The target is a DinB-like domain-containing protein from Bacteroidota.

Target sequence: MNNNQLIQYLIDQLQAVQNGKLWVGANYTLKLNQIDEQQVFTRPLPNLHSVAEIISHLTLWRTETILKIRTGKGSKTDDCPENWLPNYQLIAIGWRKIRSNYEESLVEIIRLLTDKEDRFLQEKYYDTDFKGDYPFAFVLNGMLHHDLYHLGQLGIIIKLLKANKT

Starting minibinder sequence: MDEELRRELQERARFSIEALKRFPFNNPAEYVQLAAVLRGYVGLAKAVFGKDAFDPELREEIDEF

All complexes described here are computer models, and the binding outcomes are predicted from them rather than measured.

Q: What happens when the starting binder is mutated from E to D at position 8, in its first helix?

A: Predicted affinity increases, making this design the running best. E8 lies against the target's K159 and forms a salt bridge with it. The shorter D8 keeps only the salt bridge, and the binder's L9 loses contact with the target's I156. These changes do not explain the gain.

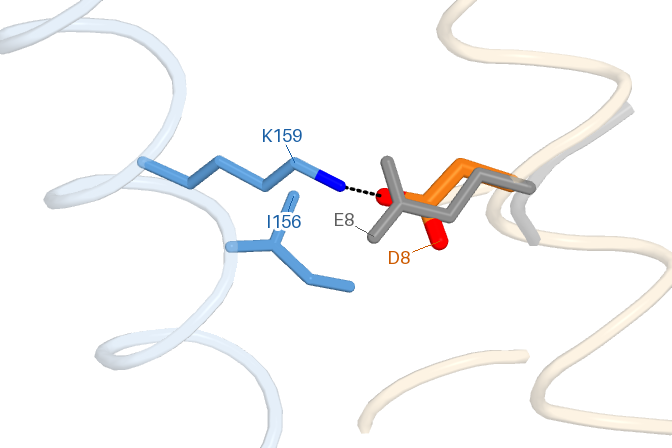
E to D at position 8 near the target's I156 and K159, with the old side chain gray, the new one orange and target residues blue. In every panel, a dashed line is a polar contact in that particular model; only those that persist from model to model count as bonds in the text.

Q: How does L to F at position 5, also in the first helix, compare with the running best?

A: It is predicted to bind worse and is dropped. L5 rests on the target's L160, while F5 also reaches L45 and I156, and the binder's L9 regains I156. The ring may fit less comfortably despite touching more of the target.

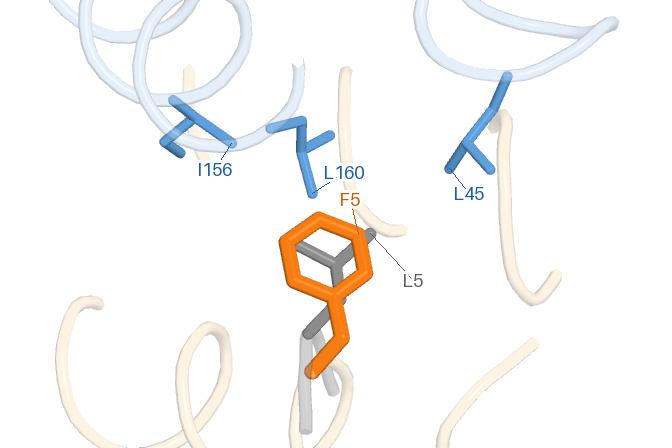
L to F at position 5, with the target's L45, I156 and L160.

Q: What does A to F at position 36, in the second helix, do?

A: It is expected to help, and the running best now includes it. Alanine contacts the target's L148, whereas phenylalanine lies against both L148 and H145. The large ring probably buries surface that a methyl group leaves exposed.

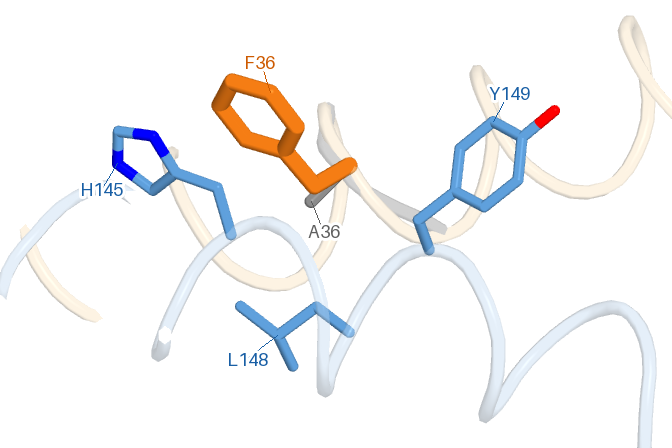
A to F at position 36, with the target's H145, L148 and Y149.

Q: What about A to R at position 29, near the start of the second helix?

A: Predicted affinity is about the same, so alanine stays. The side chain trades contact with the target's Y9 for contact with Q13, apparently an even exchange.

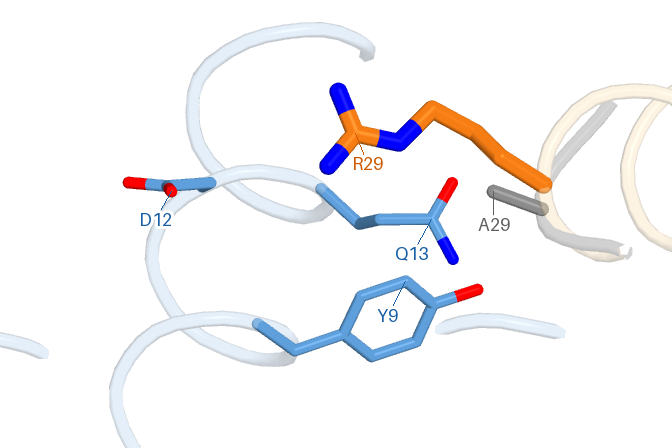
A to R at position 29, with the target's Y9, D12 and Q13.

Q: How does the binder fare with R to Q at position 12, in the first helix?

A: It ranks worse, and arginine is retained. R12 lies against the target's I156, although its positive charge is near K159. Glutamine removes that repulsion but loses I156 and only grazes K159. The binder also loses G40's backbone hydrogen bond to the target's Q153 and V48's contact with L48. Arginine's long side chain seems worth the nearby like charge.

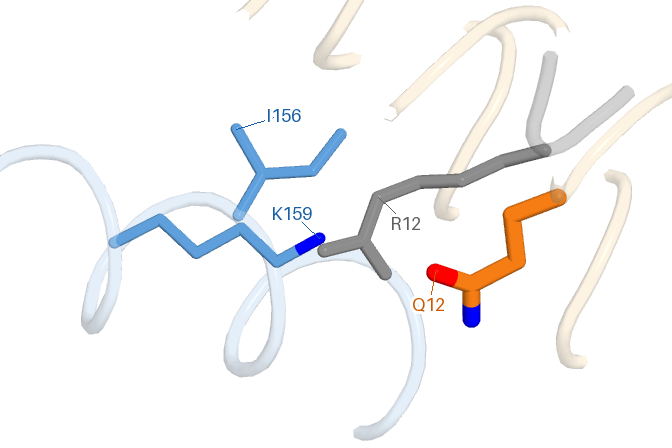
R to Q at position 12, with the target's I156 and K159.

Q: What follows from L to I at position 44, in the second helix?

A: The design ranks about level, and leucine remains. Both isomers sit against the target's L48, Q153 and I156, so either hydrophobic shape seems to fit. The binder's V37 loses contact with the target's L148 at no evident cost.

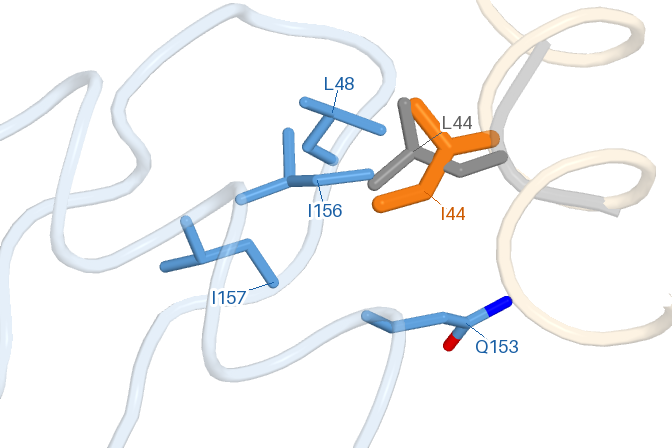
L to I at position 44, with the target's L48, Q153, I156 and I157.

Q: What is the combined effect of D to E at position 2, F to L at position 23 and G to L at position 43?

A: Predicted affinity decreases sharply, and none of them is kept. Position 2, in the first helix, still just brushes the target's L45, and position 23, in a loop, still meets W23. In the second helix, G43 skims the target's Y149 and Q153, whereas L43 presses on Y149. The binder's R39 loses Y149, and its V37 loses L148. Crowding by L43 is plausible, but no mutation is tested separately.

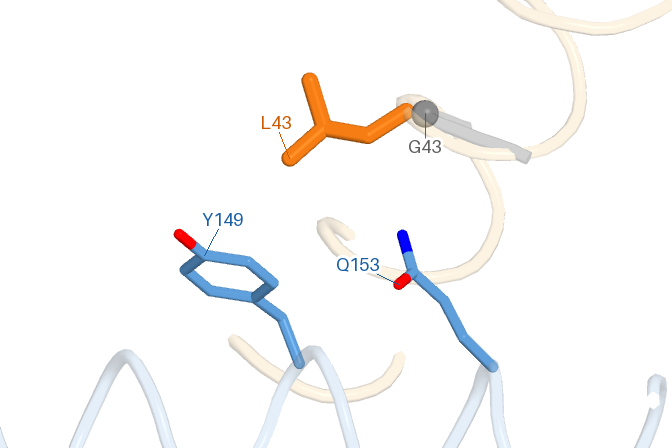
G to L at position 43, with the target's Y149 and Q153.

Q: How does A to L at position 47, late in the second helix, perform?

A: Predicted binding hardly changes, so the running best stands. The backbone hydrogen bond to the target's N47 persists, since it needs no particular side chain. Leucine adds contact with the target's L48, without apparent benefit.

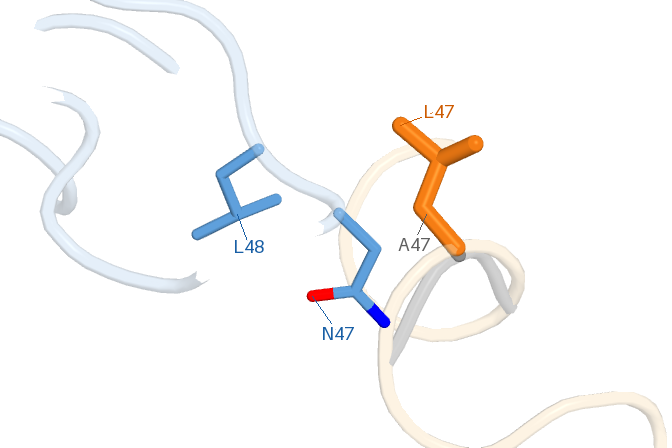
A to L at position 47, with the target's N47 and L48.

Q: What happens with Q to Y at position 33, in the second helix?

A: The mutation is expected to hurt and is not adopted. Glutamine hydrogen-bonds to the target's Q13 and nestles against V24 and L148. Tyrosine preserves all this and adds packing with Q13 and L22, but the binder's A29 loses the target's Y9. The rigid ring may nudge this end of the helix out of place.

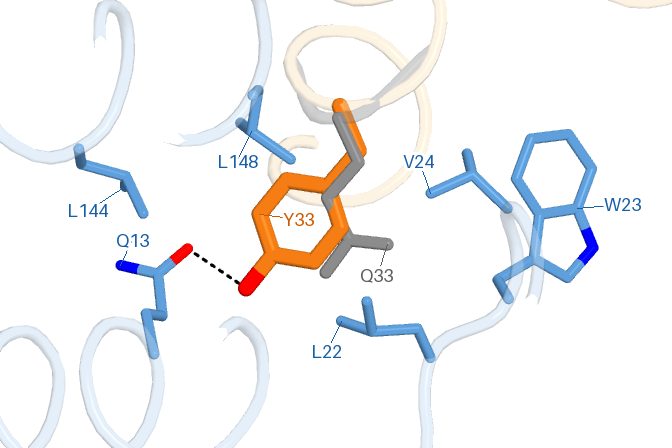
Q to Y at position 33, with the target's Q13, L22, W23, V24 and L148 among the residues drawn.

Q: And G to Y at position 40, midway along the second helix?

A: This design is predicted to bind far worse and is discarded. G40 comes close enough for its backbone to hydrogen-bond with the target's Q153. With tyrosine, no reliable bound arrangement emerges, probably because there is no room for a ring where the helices meet.

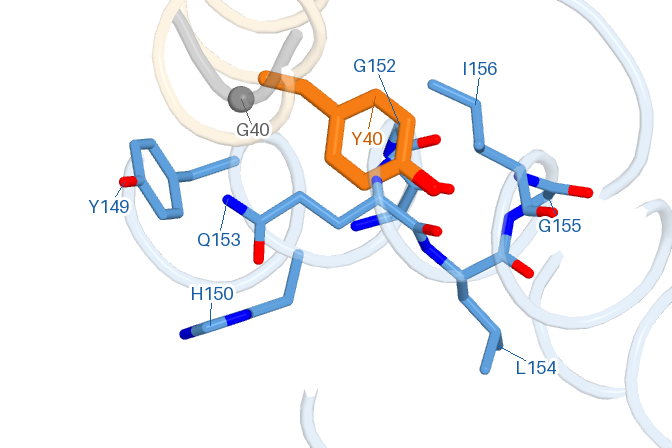
G to Y at position 40, laid onto the earlier design's pose, with the target's Y149 through I156.

Q: What does L to N at position 44 do?

A: It ranks far worse, so leucine stays. Asparagine still touches the target's L48, Q153 and I156, and adds a hydrogen bond to Q153's backbone. However, the binder's L5 shifts from the target's L160 to K159, its R12 loses I156, and its G40 loses the bond to Q153. Since isoleucine is tolerated, burying a polar amide among these largely hydrophobic neighbors is the likely problem.

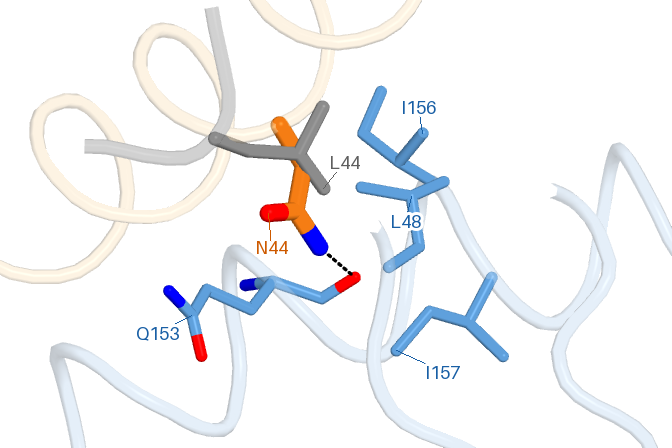
L to N at position 44, with the target's L48, Q153, I156 and I157.

Q: How do E to K at position 30, L to I at position 34 and A to K at position 47 fare together in the second helix?

A: The design is predicted to bind better, and all three enter the running best. K30 lies against the target's W23, as glutamate does. I34 keeps V24 but gives up W23. K47 retains the backbone bond to N47 and adds L48, while the binder's A29 loses its packing with Y9. Lysine may suit a tryptophan ring better than glutamate does, but no single mutation can be credited.

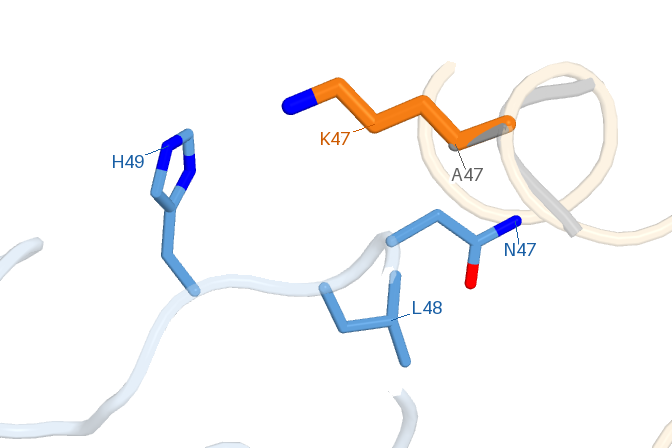
A to K at position 47, with the target's N47, L48 and H49.

Q: On this background, what does A to R at position 29 do?

A: Predicted affinity holds roughly steady, and arginine is not kept. Alanine only grazes the target's Y9 and Q13, while arginine lies against both and forms a salt bridge with D12. Losses may offset this: the binder's Q33 no longer hydrogen-bonds to Q13, and its L9 leaves I156.

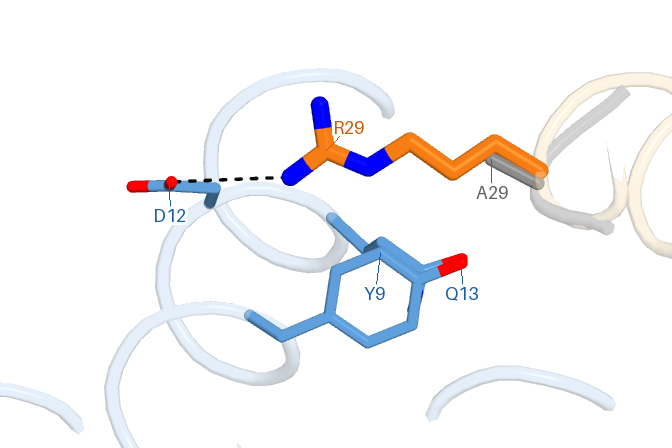
A to R at position 29, with the target's Y9, D12 and Q13.

Q: How does L to I at position 44 compare in the updated running best?

A: It is expected to make little difference, and leucine is retained. Isoleucine again matches leucine's contacts with the target's L48, Q153 and I156.

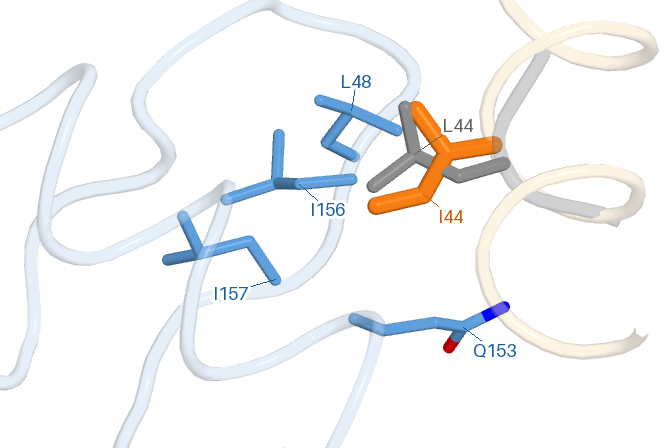
L to I at position 44, with the target's L48, Q153, I156 and I157.

Q: What about D to E at position 8, restoring the starting residue?

A: The two designs rank about equally, so aspartate stays. Glutamate keeps the salt bridge to the target's K159 and also rests against it, while the binder's I34 loses V24. Aspartate's earlier advantage thus seems to depend on the surrounding sequence.

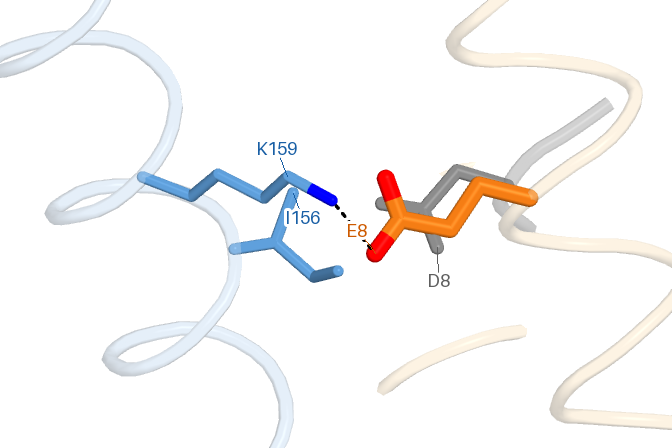
D to E at position 8, with the target's I156 and K159.

Q: What comes of combining V to T at position 32, L to I at position 44 and K to P at position 51?

A: Predicted binding is much the same, and the set is left out. In the second helix, V32 brushes the target's Y9, L144, H145 and L148, and T32 only the last-named pair. I44 keeps leucine's partners, and loop position 51 has no consistent target contact either way. The binder's A29 gains Y9 and its Q33 gains W23, to no evident advantage.

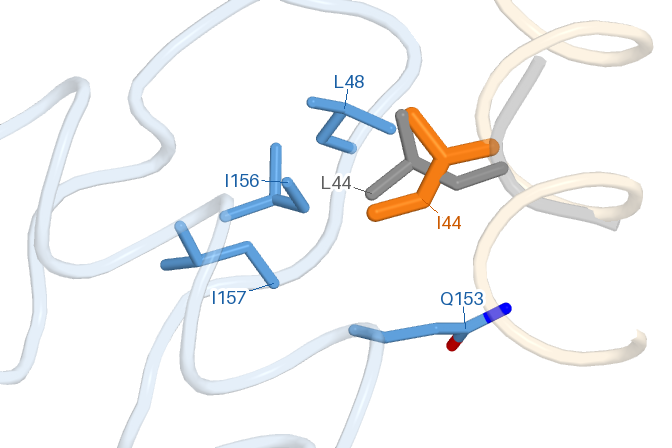
L to I at position 44, with the target's L48, Q153, I156 and I157.

Q: How does E to R at position 64, in the third helix, affect the design?

A: It is expected neither to help nor to hurt, and glutamate remains. Neither residue makes lasting contact with the target, which probably explains why reversing the charge matters so little.

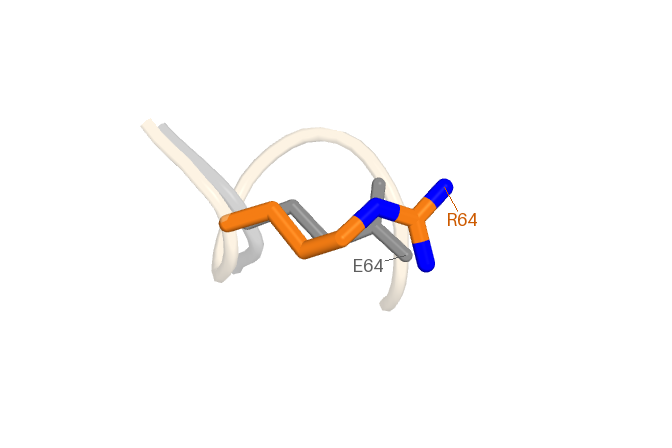
E to R at position 64, with no target residue close enough to be drawn.

Q: What happens with D to L at position 2?

A: Predicted affinity barely moves, leaving the running best unchanged. Aspartate has no consistent partner here, while leucine reaches the target's L45. A hydrophobic contact at the flexible tip of a helix may be worth little.

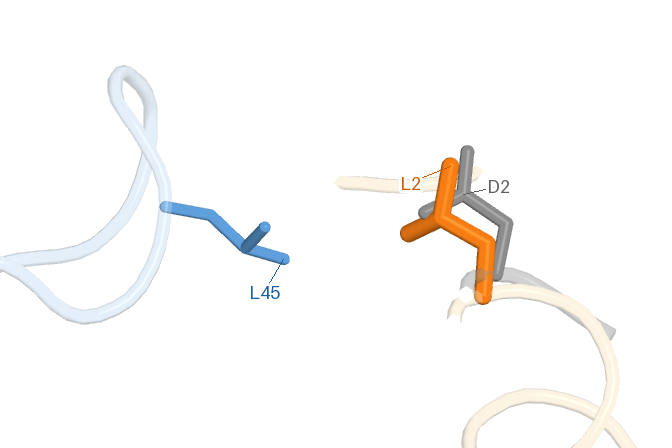
D to L at position 2, with the target's L45.

Q: How do F to D at position 15, A to R at position 29 and L to I at position 44 perform together?

A: The design ranks about the same and is not carried forward. Position 15, in the first helix, makes no regular target contact with either residue. R29 again lies against the target's Y9 and Q13, and I44 keeps leucine's contacts. The binder's V37 gains the target's G152, but its Q33 loses the hydrogen bond to Q13.

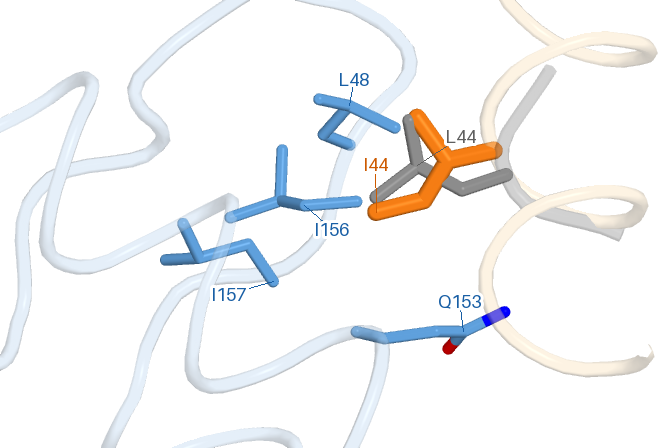
L to I at position 44, with the target's L48, Q153, I156 and I157.

The best design overall carries D8, K30, I34, F36 and K47. It is predicted to bind far better than the starting design, with a confidently modeled interface.

Its sequence is: MDEELRRDLQERARFSIEALKRFPFNNPAKYVQIAFVLRGYVGLAKKVFGKDAFDPELREEIDEF

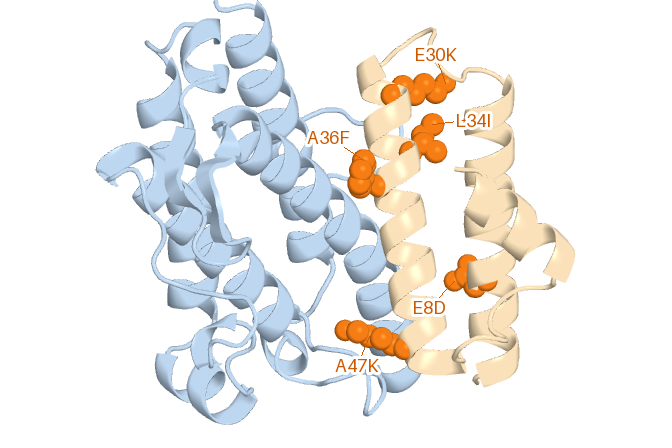
The whole final complex, with the target pale blue, the binder pale orange and the side chains that differ from the start as orange spheres.

The predictions favor a binder whose second helix carries most of the interface. They support glycine at position 40 beside the target's Q153, leucine or isoleucine at 44 against L48 and I156, phenylalanine at 36 over H145 and L148, and glutamine at 33 bonding to Q13. The binder's V37, R39, Y41 and V48 extend this surface, though they are never varied. K30, I34 and K47 are favored as a set.

In the first helix, the predictions favor leucine at 5 against the target's L160, an acidic residue at 8 paired with K159, and arginine at 12 against I156. They argue against the aromatic replacements at 5, 33 and 40, a polar amide at 12 or 44 and, less certainly, bulk at 43. Added contacts at binder positions 2 and 29 bring no predicted gain.